Biochemist: The target is a BON domain-containing protein from an Acidobacteriota bacterium: MKNFRLYPLAYLITFRCYAASPVSGEQMPSIHKRDSVKLDKLQRVVVEAAIRVTCGKFGWNLHAVNVQTVRISAVVIGACKAGTIVDALKTSAERRLRQTDCWTSQYSPWSERDSKRNLWTPAGVRGAIDQLTK

The starting design is a 73-residue minibinder: DILIAEWHRIMDNIADALDDEDYDTLRKQKRLLEKVYRAMRRAGDPKYDEILAIIEPVLAQVRLVIAINEAAQ

The predicted pose of the binder on its target:
């Protein structure tokens, strides 16, 4: 007997570039001190291309994508958990940035902060697409 | 819209409960979904028609999952 799983029509996924956190009161200066990451124009083009290729590879329908200097958002359809999609997109975008010499740091360009919203209706999907294309 | 916001939350909770095999939560959320379904039907507003069509097969499947789990107890 198969386990029933419930997937939404689409996900609104957002992930962000690494942001250095100001921590007052203490610091270990010998640990990872990193500048915040902002994507330049070429990096944004590379990231968008990586997202499109990755969605095509896994058979996920990409209905909208918006790549900004510190934030990446997409409306994606896939019969899998949102976390699987987010992880694949982050990994593929980083790999493509390195392959094109757009990212040379040993660290990931991404923050671990991301958001995933389930979109249960066609109207919700259209609203999310509209949000990204404004 | 209070009913749409409630429905959205319940659907998220059902998806998580199915993934986690959390049948206590699944039973609670199923009852809440039935309540929202009845309220939307009673209101008769066409804006709910799409949502009602989504809820009906979900309720049928969740009821089946719960019944199978209870029979296995």
């Amino acid at each position: 007997m198969k386990n029933f799983r419930l997937y939404p029509l689409a996900y609104l996924i957002t992930f962000r570039c690494y942001a250095a956190s100001p921590v007052s009161g203490e610091q270990m200066p010998s640990i990872h001190k990193r500048d915040s990451v902002k994507l330049d124009k070429l990096q944004r083009v590379v990231v968008e291309a990586a997202i499109r290729v990755t969605c095509g590879k896994f058979g996920w329908n990409l209905h909208a994508v918006n790549v900004q200097t510190v934030r990446i958002s997409a409306v994606v359809i896939g019969a899998c958990k949102a976390g699987t999609i987010v992880d694949a997109l982050k990994t593929s975008a980083e790999r493509r940035l390195r392959q094109t010499d757009c990212w040379t740091s040993q660290y990931s360009p991404w923050s671990e902060r991301d958001s995933k919203r389930n979109l249960w209706t066609p109207a919700g999907v259209r609203g999310a697409i509209d949000q990204l294309t404004k | 819209d209070i009913l749409i916001a409630e429905w959205h939350r319940i659907m998220d909770n059902i998806a998580d409960a199915l993934d986690d095999e959390d049948y206590d939560t699944l039973r609670k959320q199923k009852r809440l979904l039935e309540k929202v379904y009845r309220a939307m039907r009673r209101a008769g507003d066409p804006k709910y028609d799409e949502i009602l069509a989504i809820i009906e097969p979900v309720l049928a499947q969740v009821r089946l999952v719960i019944a199978i789990n209870e029979a296995a107890q």

How does it sit?

Structural biologist: Every structure and outcome here is computed, with no affinity measured. On binder helix 1, W7, H8, M11, D12 and A15 gather around target W120, while L18 meets target F4. Along helix 3, E50, I54 and V58 touch target P122, T121 and L6 respectively, Q61 and V65 meet target F4, and I68 reaches target M1. Each round mutates the best binder so far, the template.

Biochemist: Consider A15Q, at an alanine resting on target L6 and W120. Does it raise, lower or preserve binding?

Structural biologist: It lowers predicted binding. Glutamine keeps those contacts and adds hydrogen bonds to the target's Y11, N118 and L6 backbone, but binder V58 loses target L6. The longer side chain may disturb the surrounding fit.

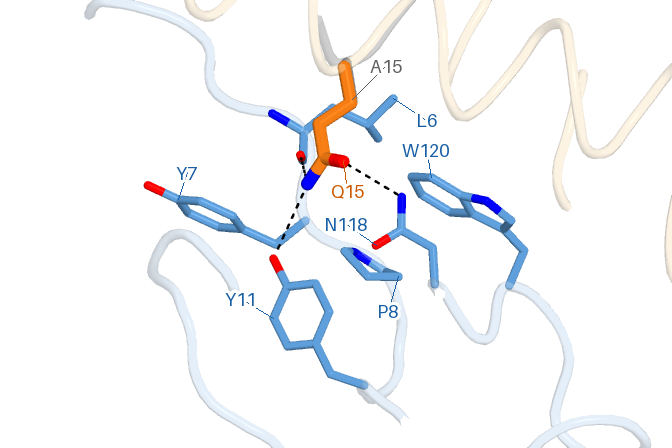
A15Q near target L6, Y11, N118 and W120, with the old side chain gray, the new one orange and target residues blue. Here and below, any dashes link polar atoms that lie close in one sampled model; a bond that most other predictions lack is treated as absent in the text.

Biochemist: Binder E50 leans on target P122. What happens to affinity with E50K?

Structural biologist: Predicted affinity falls. Lysine finds no stable partner, and binder H8 loses target N118 and W120. A positive charge may suit this spot poorly.

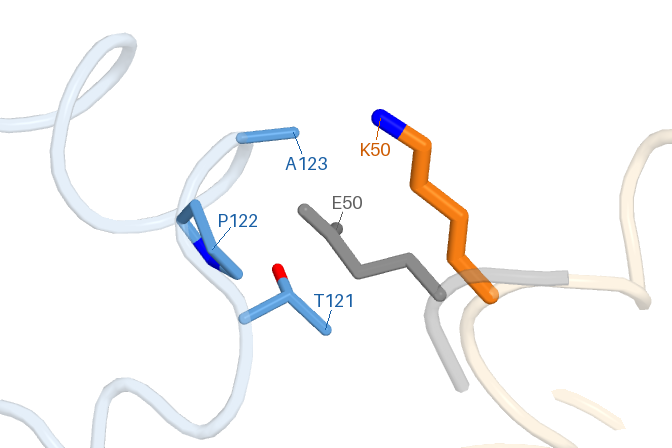
E50K beside target T121, P122 and A123.

Biochemist: Binder H8 touches target W120 and hydrogen-bonds to the target's N118 backbone. Can you tell me whether H8N damages the interface?

Structural biologist: No, binding is predicted to benefit, and H8N joins the template. Asparagine only grazes those residues, while binder E50 gains a hydrogen bond to the target's A123 backbone. A smaller residue may let the binder settle better.

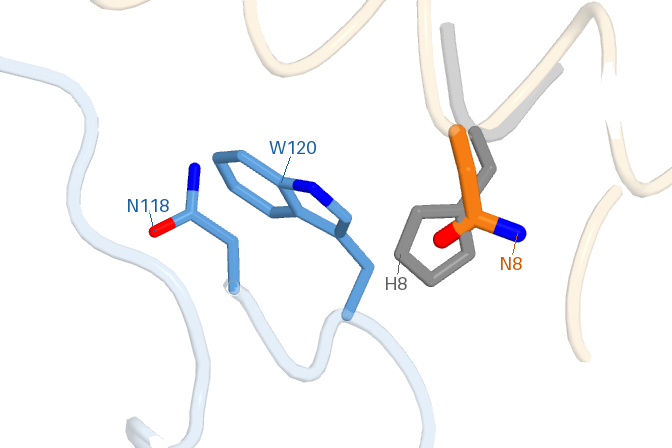
H8N beside target N118 and W120.

Biochemist: Binder W7 lies against target W120 and T121. Is the W7F variant a stronger binder than the template?

Structural biologist: Yes, stronger in the prediction, so it carries forward. Phenylalanine keeps both contacts, although binder D19 leaves target K81. The smaller aromatic ring probably fits more comfortably.

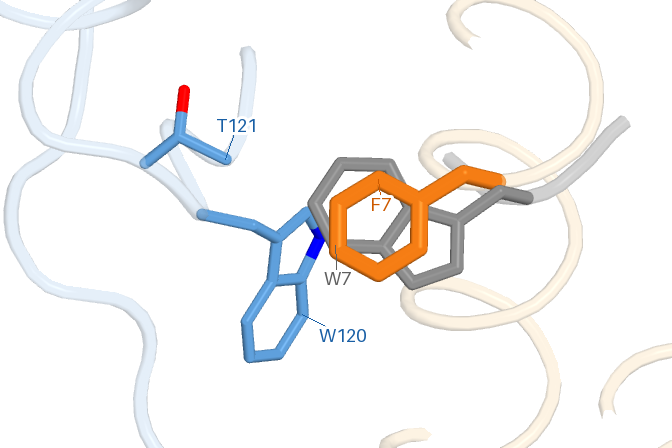
W7F against target W120 and T121.

Biochemist: Consider M11L+L18E, where methionine contacts target W120 and leucine contacts target F4. Does it raise, lower or preserve binding?

Structural biologist: It lowers predicted binding sharply, and no reliable bound arrangement emerges. Branched leucine may fit the tryptophan poorly, or glutamate may spoil a hydrophobic contact, but the two effects can't be separated.

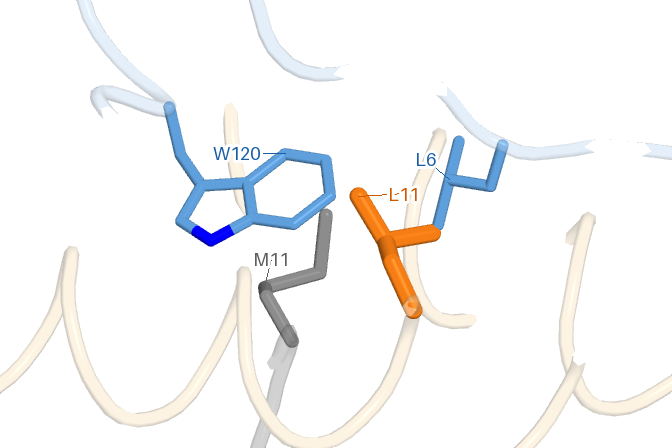
M11L near target L6 and W120, with the variant overlaid on the template's pose.

Biochemist: Binder D12 hydrogen-bonds to target N118 and W120, while binder Y23 has no lasting target contact. What happens with D12Y+Y23F?

Structural biologist: Predicted affinity falls steeply, and the binder can't be placed with confidence. I suspect bulky tyrosine disrupts the aspartate's hydrogen bonds, though Y23F could contribute.

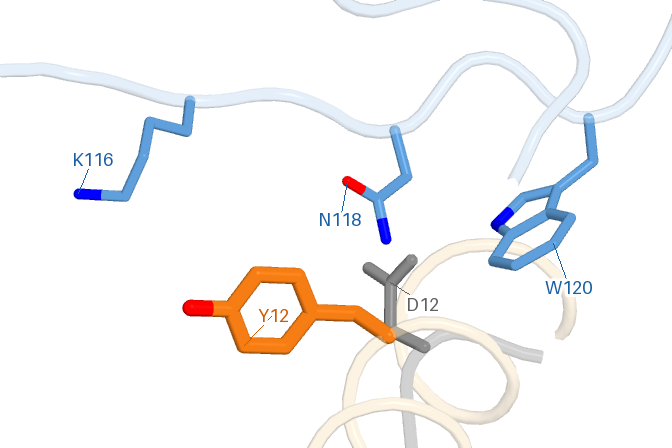
D12Y near target K116, N118 and W120.

Biochemist: Binder D19 now forms a salt bridge with target R5. Does D19A damage the interface?

Structural biologist: No, binding is expected to hold, and the template stays. Alanine hardly reaches target R5, so the bridge seems to add little, perhaps because water competes for both charges.

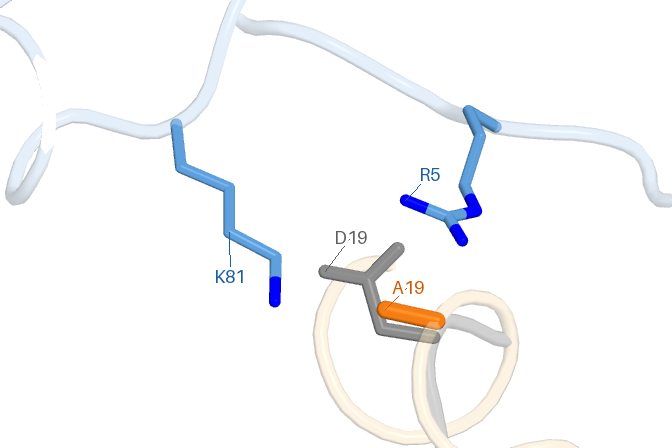
D19A near target R5 and K81.

Biochemist: D12S+V65L changes the aspartate bonded to target N118 and W120, plus a valine on target F4. Is this variant stronger?

Structural biologist: No, it is predicted to be weaker. Serine keeps both hydrogen bonds but loses the packing against target N118, and leucine leaves target F4, just brushing target M1. Either loss could matter, and new contacts from binder N8 to target W120 and binder D19 to target K81 apparently don't compensate.

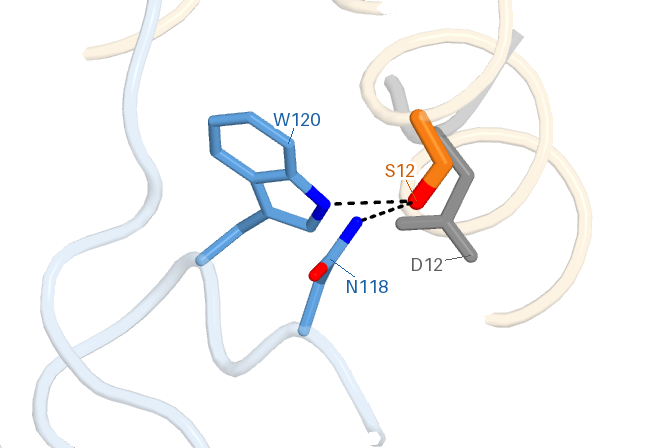
D12S beside target N118 and W120.

Biochemist: Consider E50Q, at the glutamate touching target P122 and bonded to the target's A123 backbone. Which way does binding go?

Structural biologist: Predicted binding is preserved, and the template keeps E50. Glutamine only skims target P122 and lacks the hydrogen bond, suggesting that neither that bond nor the negative charge is essential.

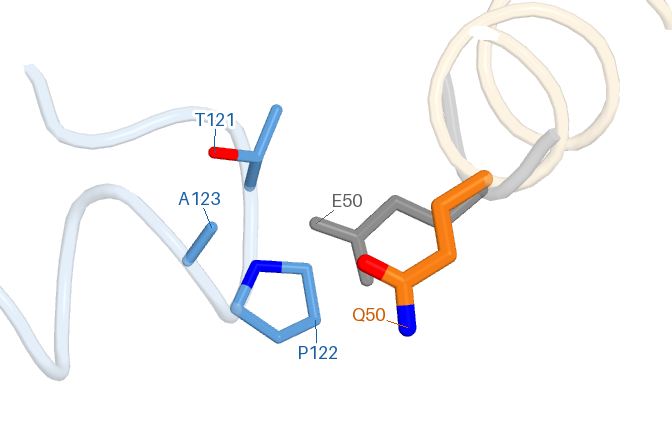
E50Q beside target T121, P122 and A123.

Biochemist: E21, in a binder loop, grazes target N3. What happens to affinity with E21L?

Structural biologist: Modelled affinity holds steady, so the template is unchanged. Leucine grazes the same residue, probably too lightly for its chemistry to matter.

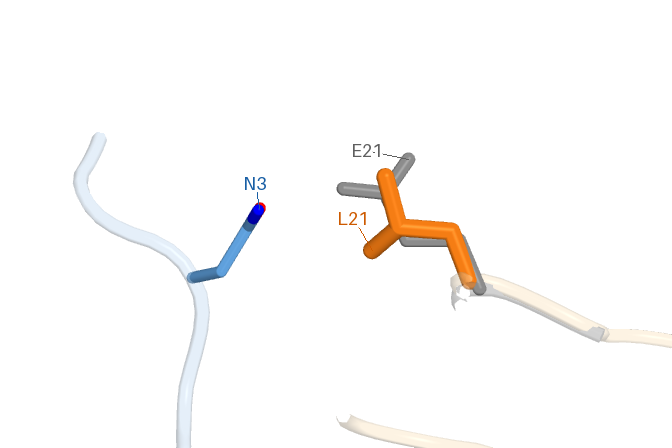
E21L near target N3.

Biochemist: In the template, A15 rests on target W120. Would A15W damage the interface?

Structural biologist: Yes, predicted binding suffers badly. Tryptophan touches target L6, P8, K81 and W120 and hydrogen-bonds to that leucine's backbone, but binder D12 loses its packing against target N118. As with glutamine, added contacts accompany a poorer result, suggesting that a close fit needs a small residue here.

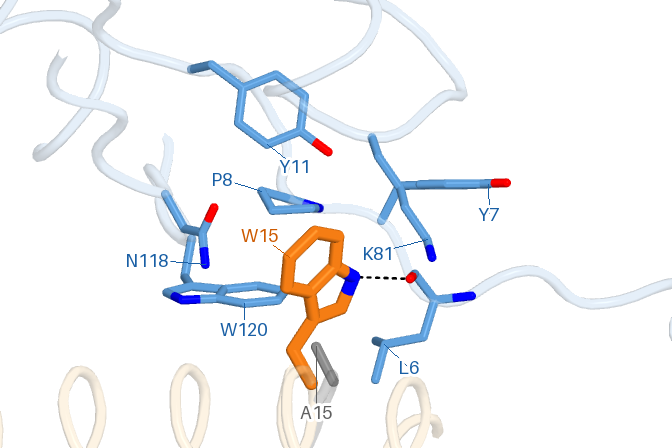
A15W among target L6, P8, K81 and W120.

Biochemist: Binder E6 has no consistent target contact, and binder I68 meets target M1. Is E6A+I68E stronger than the template?

Structural biologist: Yes, it is predicted to be stronger, and both mutations are kept. Binder A6 still has no target partner, and E68 still meets target M1, so the contacts don't explain the gain. Alanine may stabilize helix 1, or glutamate may suit the interface's edge; neither can be credited alone.

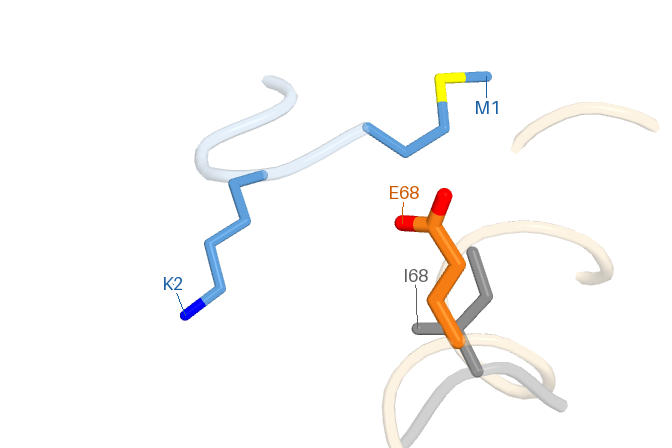
I68E beside target M1 and K2.

Biochemist: Consider Q61M, at a glutamine lying against target F4. Does it raise, lower or preserve binding?

Structural biologist: It preserves computed binding, and Q61 stays. Methionine meets the same ring, so extra hydrophobicity seems to offer little here.

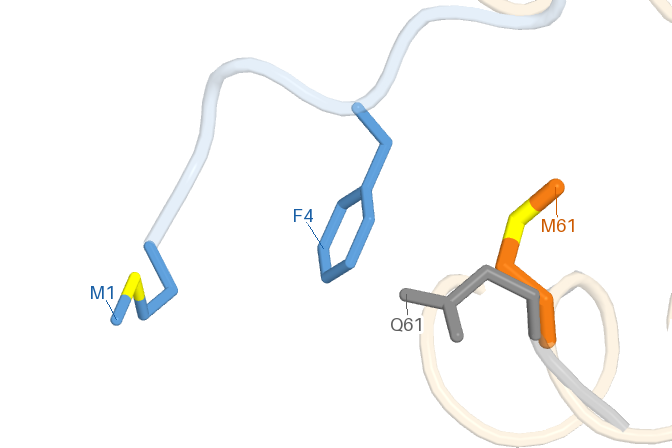
Q61M near target M1 and F4.

Biochemist: Binder I14 only brushes target L6. What happens when I14R is introduced?

Structural biologist: Predicted affinity plunges, with no dependable model of the complex. So slight a contact doesn't explain that. Isoleucine may support the binder's own fold, or arginine may force a charge into hydrophobic surroundings.

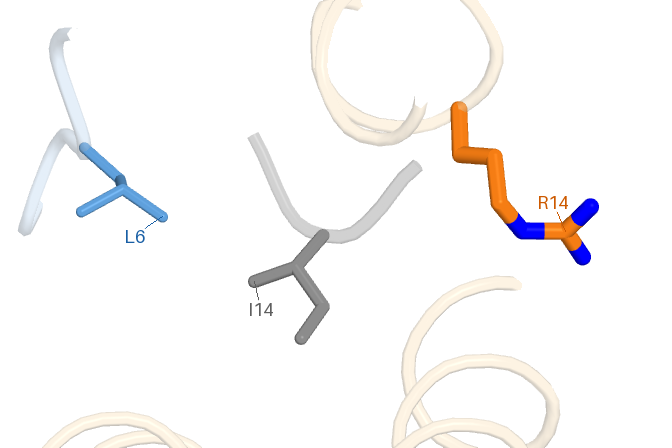
I14R near target L6, with the variant overlaid on the template's pose.

Biochemist: Back to binder E50, with its contacts to target P122 and A123. Does E50M harm the interface?

Structural biologist: No, modelled binding holds, and the template stays. Methionine rests on target P122 without the hydrogen bond. With two neutral replacements tolerated, lysine's charge looks the likelier cause of its setback.

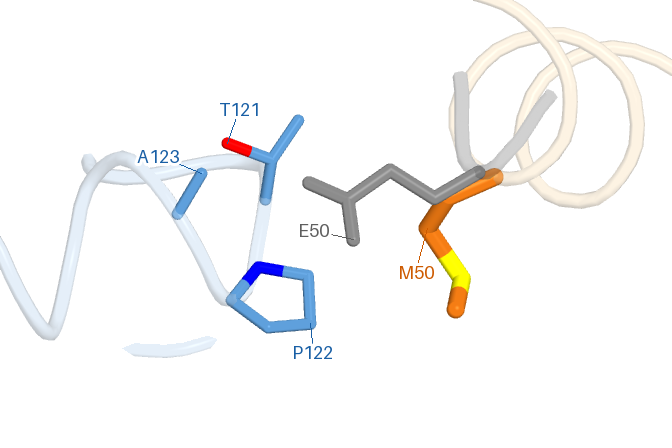
E50M beside target T121, P122 and A123.

Biochemist: Binder F7 contacts target W120 and T121, and binder V65 contacts target F4. Is F7I+V65I a stronger binder?

Structural biologist: No, far weaker by prediction. Binder I65 keeps target F4, but I7 has no steady partner, and binder I54 shifts from target T121 to P122. Losing the aromatic ring is the likelier cause, although the pair doesn't isolate it.

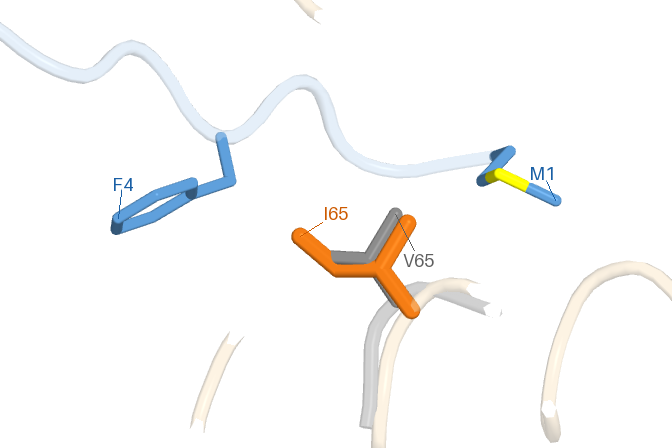
V65I near target M1 and F4.

Biochemist: Consider E21L on the current template, where glutamate still skims target N3. Does binding change?

Structural biologist: Predicted binding is again preserved, and E21 remains. This time leucine makes no lasting target contact, which fits a peripheral position.

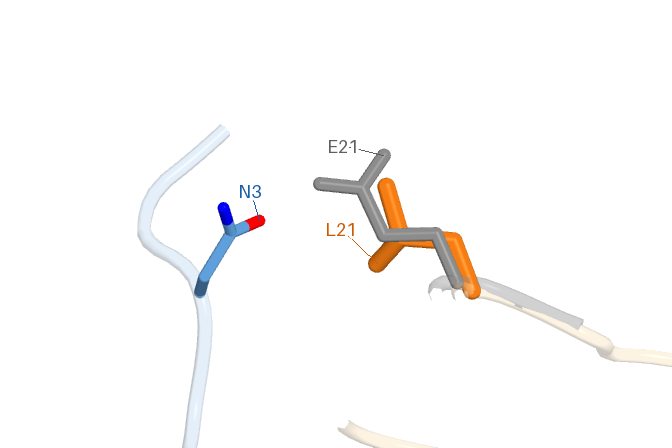
E21L beside target N3.

Biochemist: What happens with F7W, restoring tryptophan where phenylalanine meets target W120 and T121?

Structural biologist: Computed affinity falls. Tryptophan touches both, but binder I51 loses its contact with target T121. That supports the inference that the larger ring hinders neighboring packing.

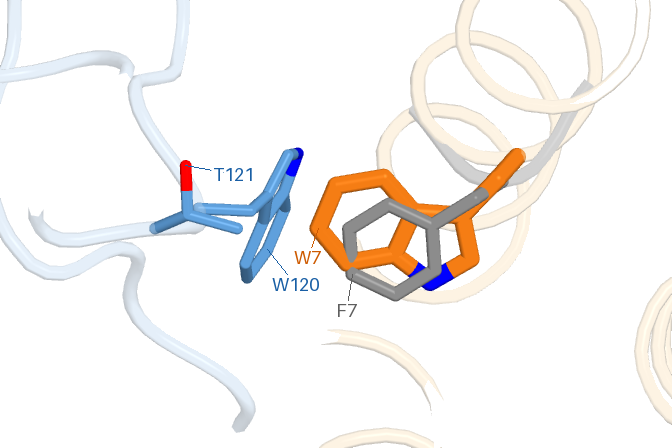
F7W against target W120 and T121.

Biochemist: Binder D12 nestles against target N118 and hydrogen-bonds to it and target W120. Can you tell me whether D12H damages the interface?

Structural biologist: Yes, binding is predicted to suffer greatly. Histidine keeps only the bond to target N118, and binder I51 loses target T121, though binder D19 gains a salt bridge to target K81. The ring probably can't reproduce aspartate's compact geometry.

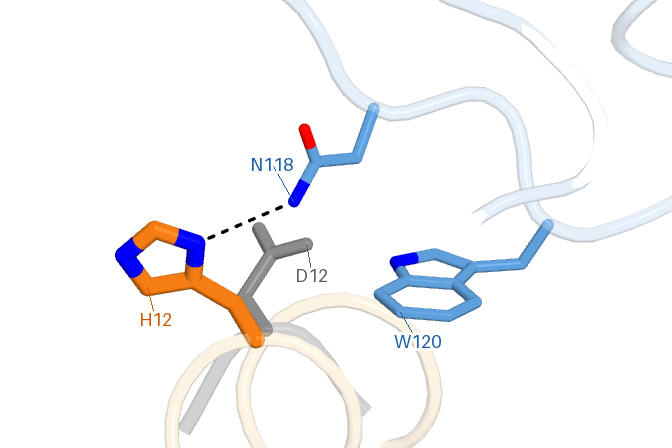
D12H beside target N118 and W120.

Biochemist: Which design comes out best overall?

Structural biologist: The one carrying E6A+W7F+H8N+I68E. It is predicted to bind far better than the start, with a confidently modelled interface: DILIAAFNRIMDNIADALDDEDYDTLRKQKRLLEKVYRAMRRAGDPKYDEILAIIEPVLAQVRLVIAENEAAQ

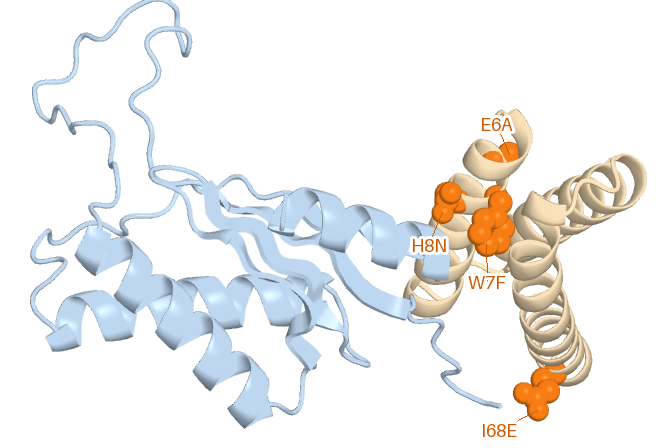
The final complex, with the target pale blue, the binder pale orange and side chains that differ from the start as orange spheres.

Biochemist: So what does this target want from a binder?

Structural biologist: The predictions favor a snug fit around target W120, N118 and T121. On the binder, that means phenylalanine at 7, asparagine over histidine at 8, a hydrogen-bonding aspartate at 12 and a small alanine at 15. Binder M11, I51 and I54 complete that patch, while hydrophobic L18, V58 and V65 cover target F4 and L6, though their individual contributions aren't isolated. Alanine at 6 and glutamate at 68 are favored as a pair, and binder positions 19, 21, 50 and 61 allow some variety.

The predictions argue against larger residues at binder positions 12 and 15, tryptophan at 7, arginine at 14 and lysine at 50. Less certainly, because the evidence comes from paired mutations, they discourage removing the ring at 7 or placing a charge at 18. They favor preserving the fit around target W120 over simply adding contacts.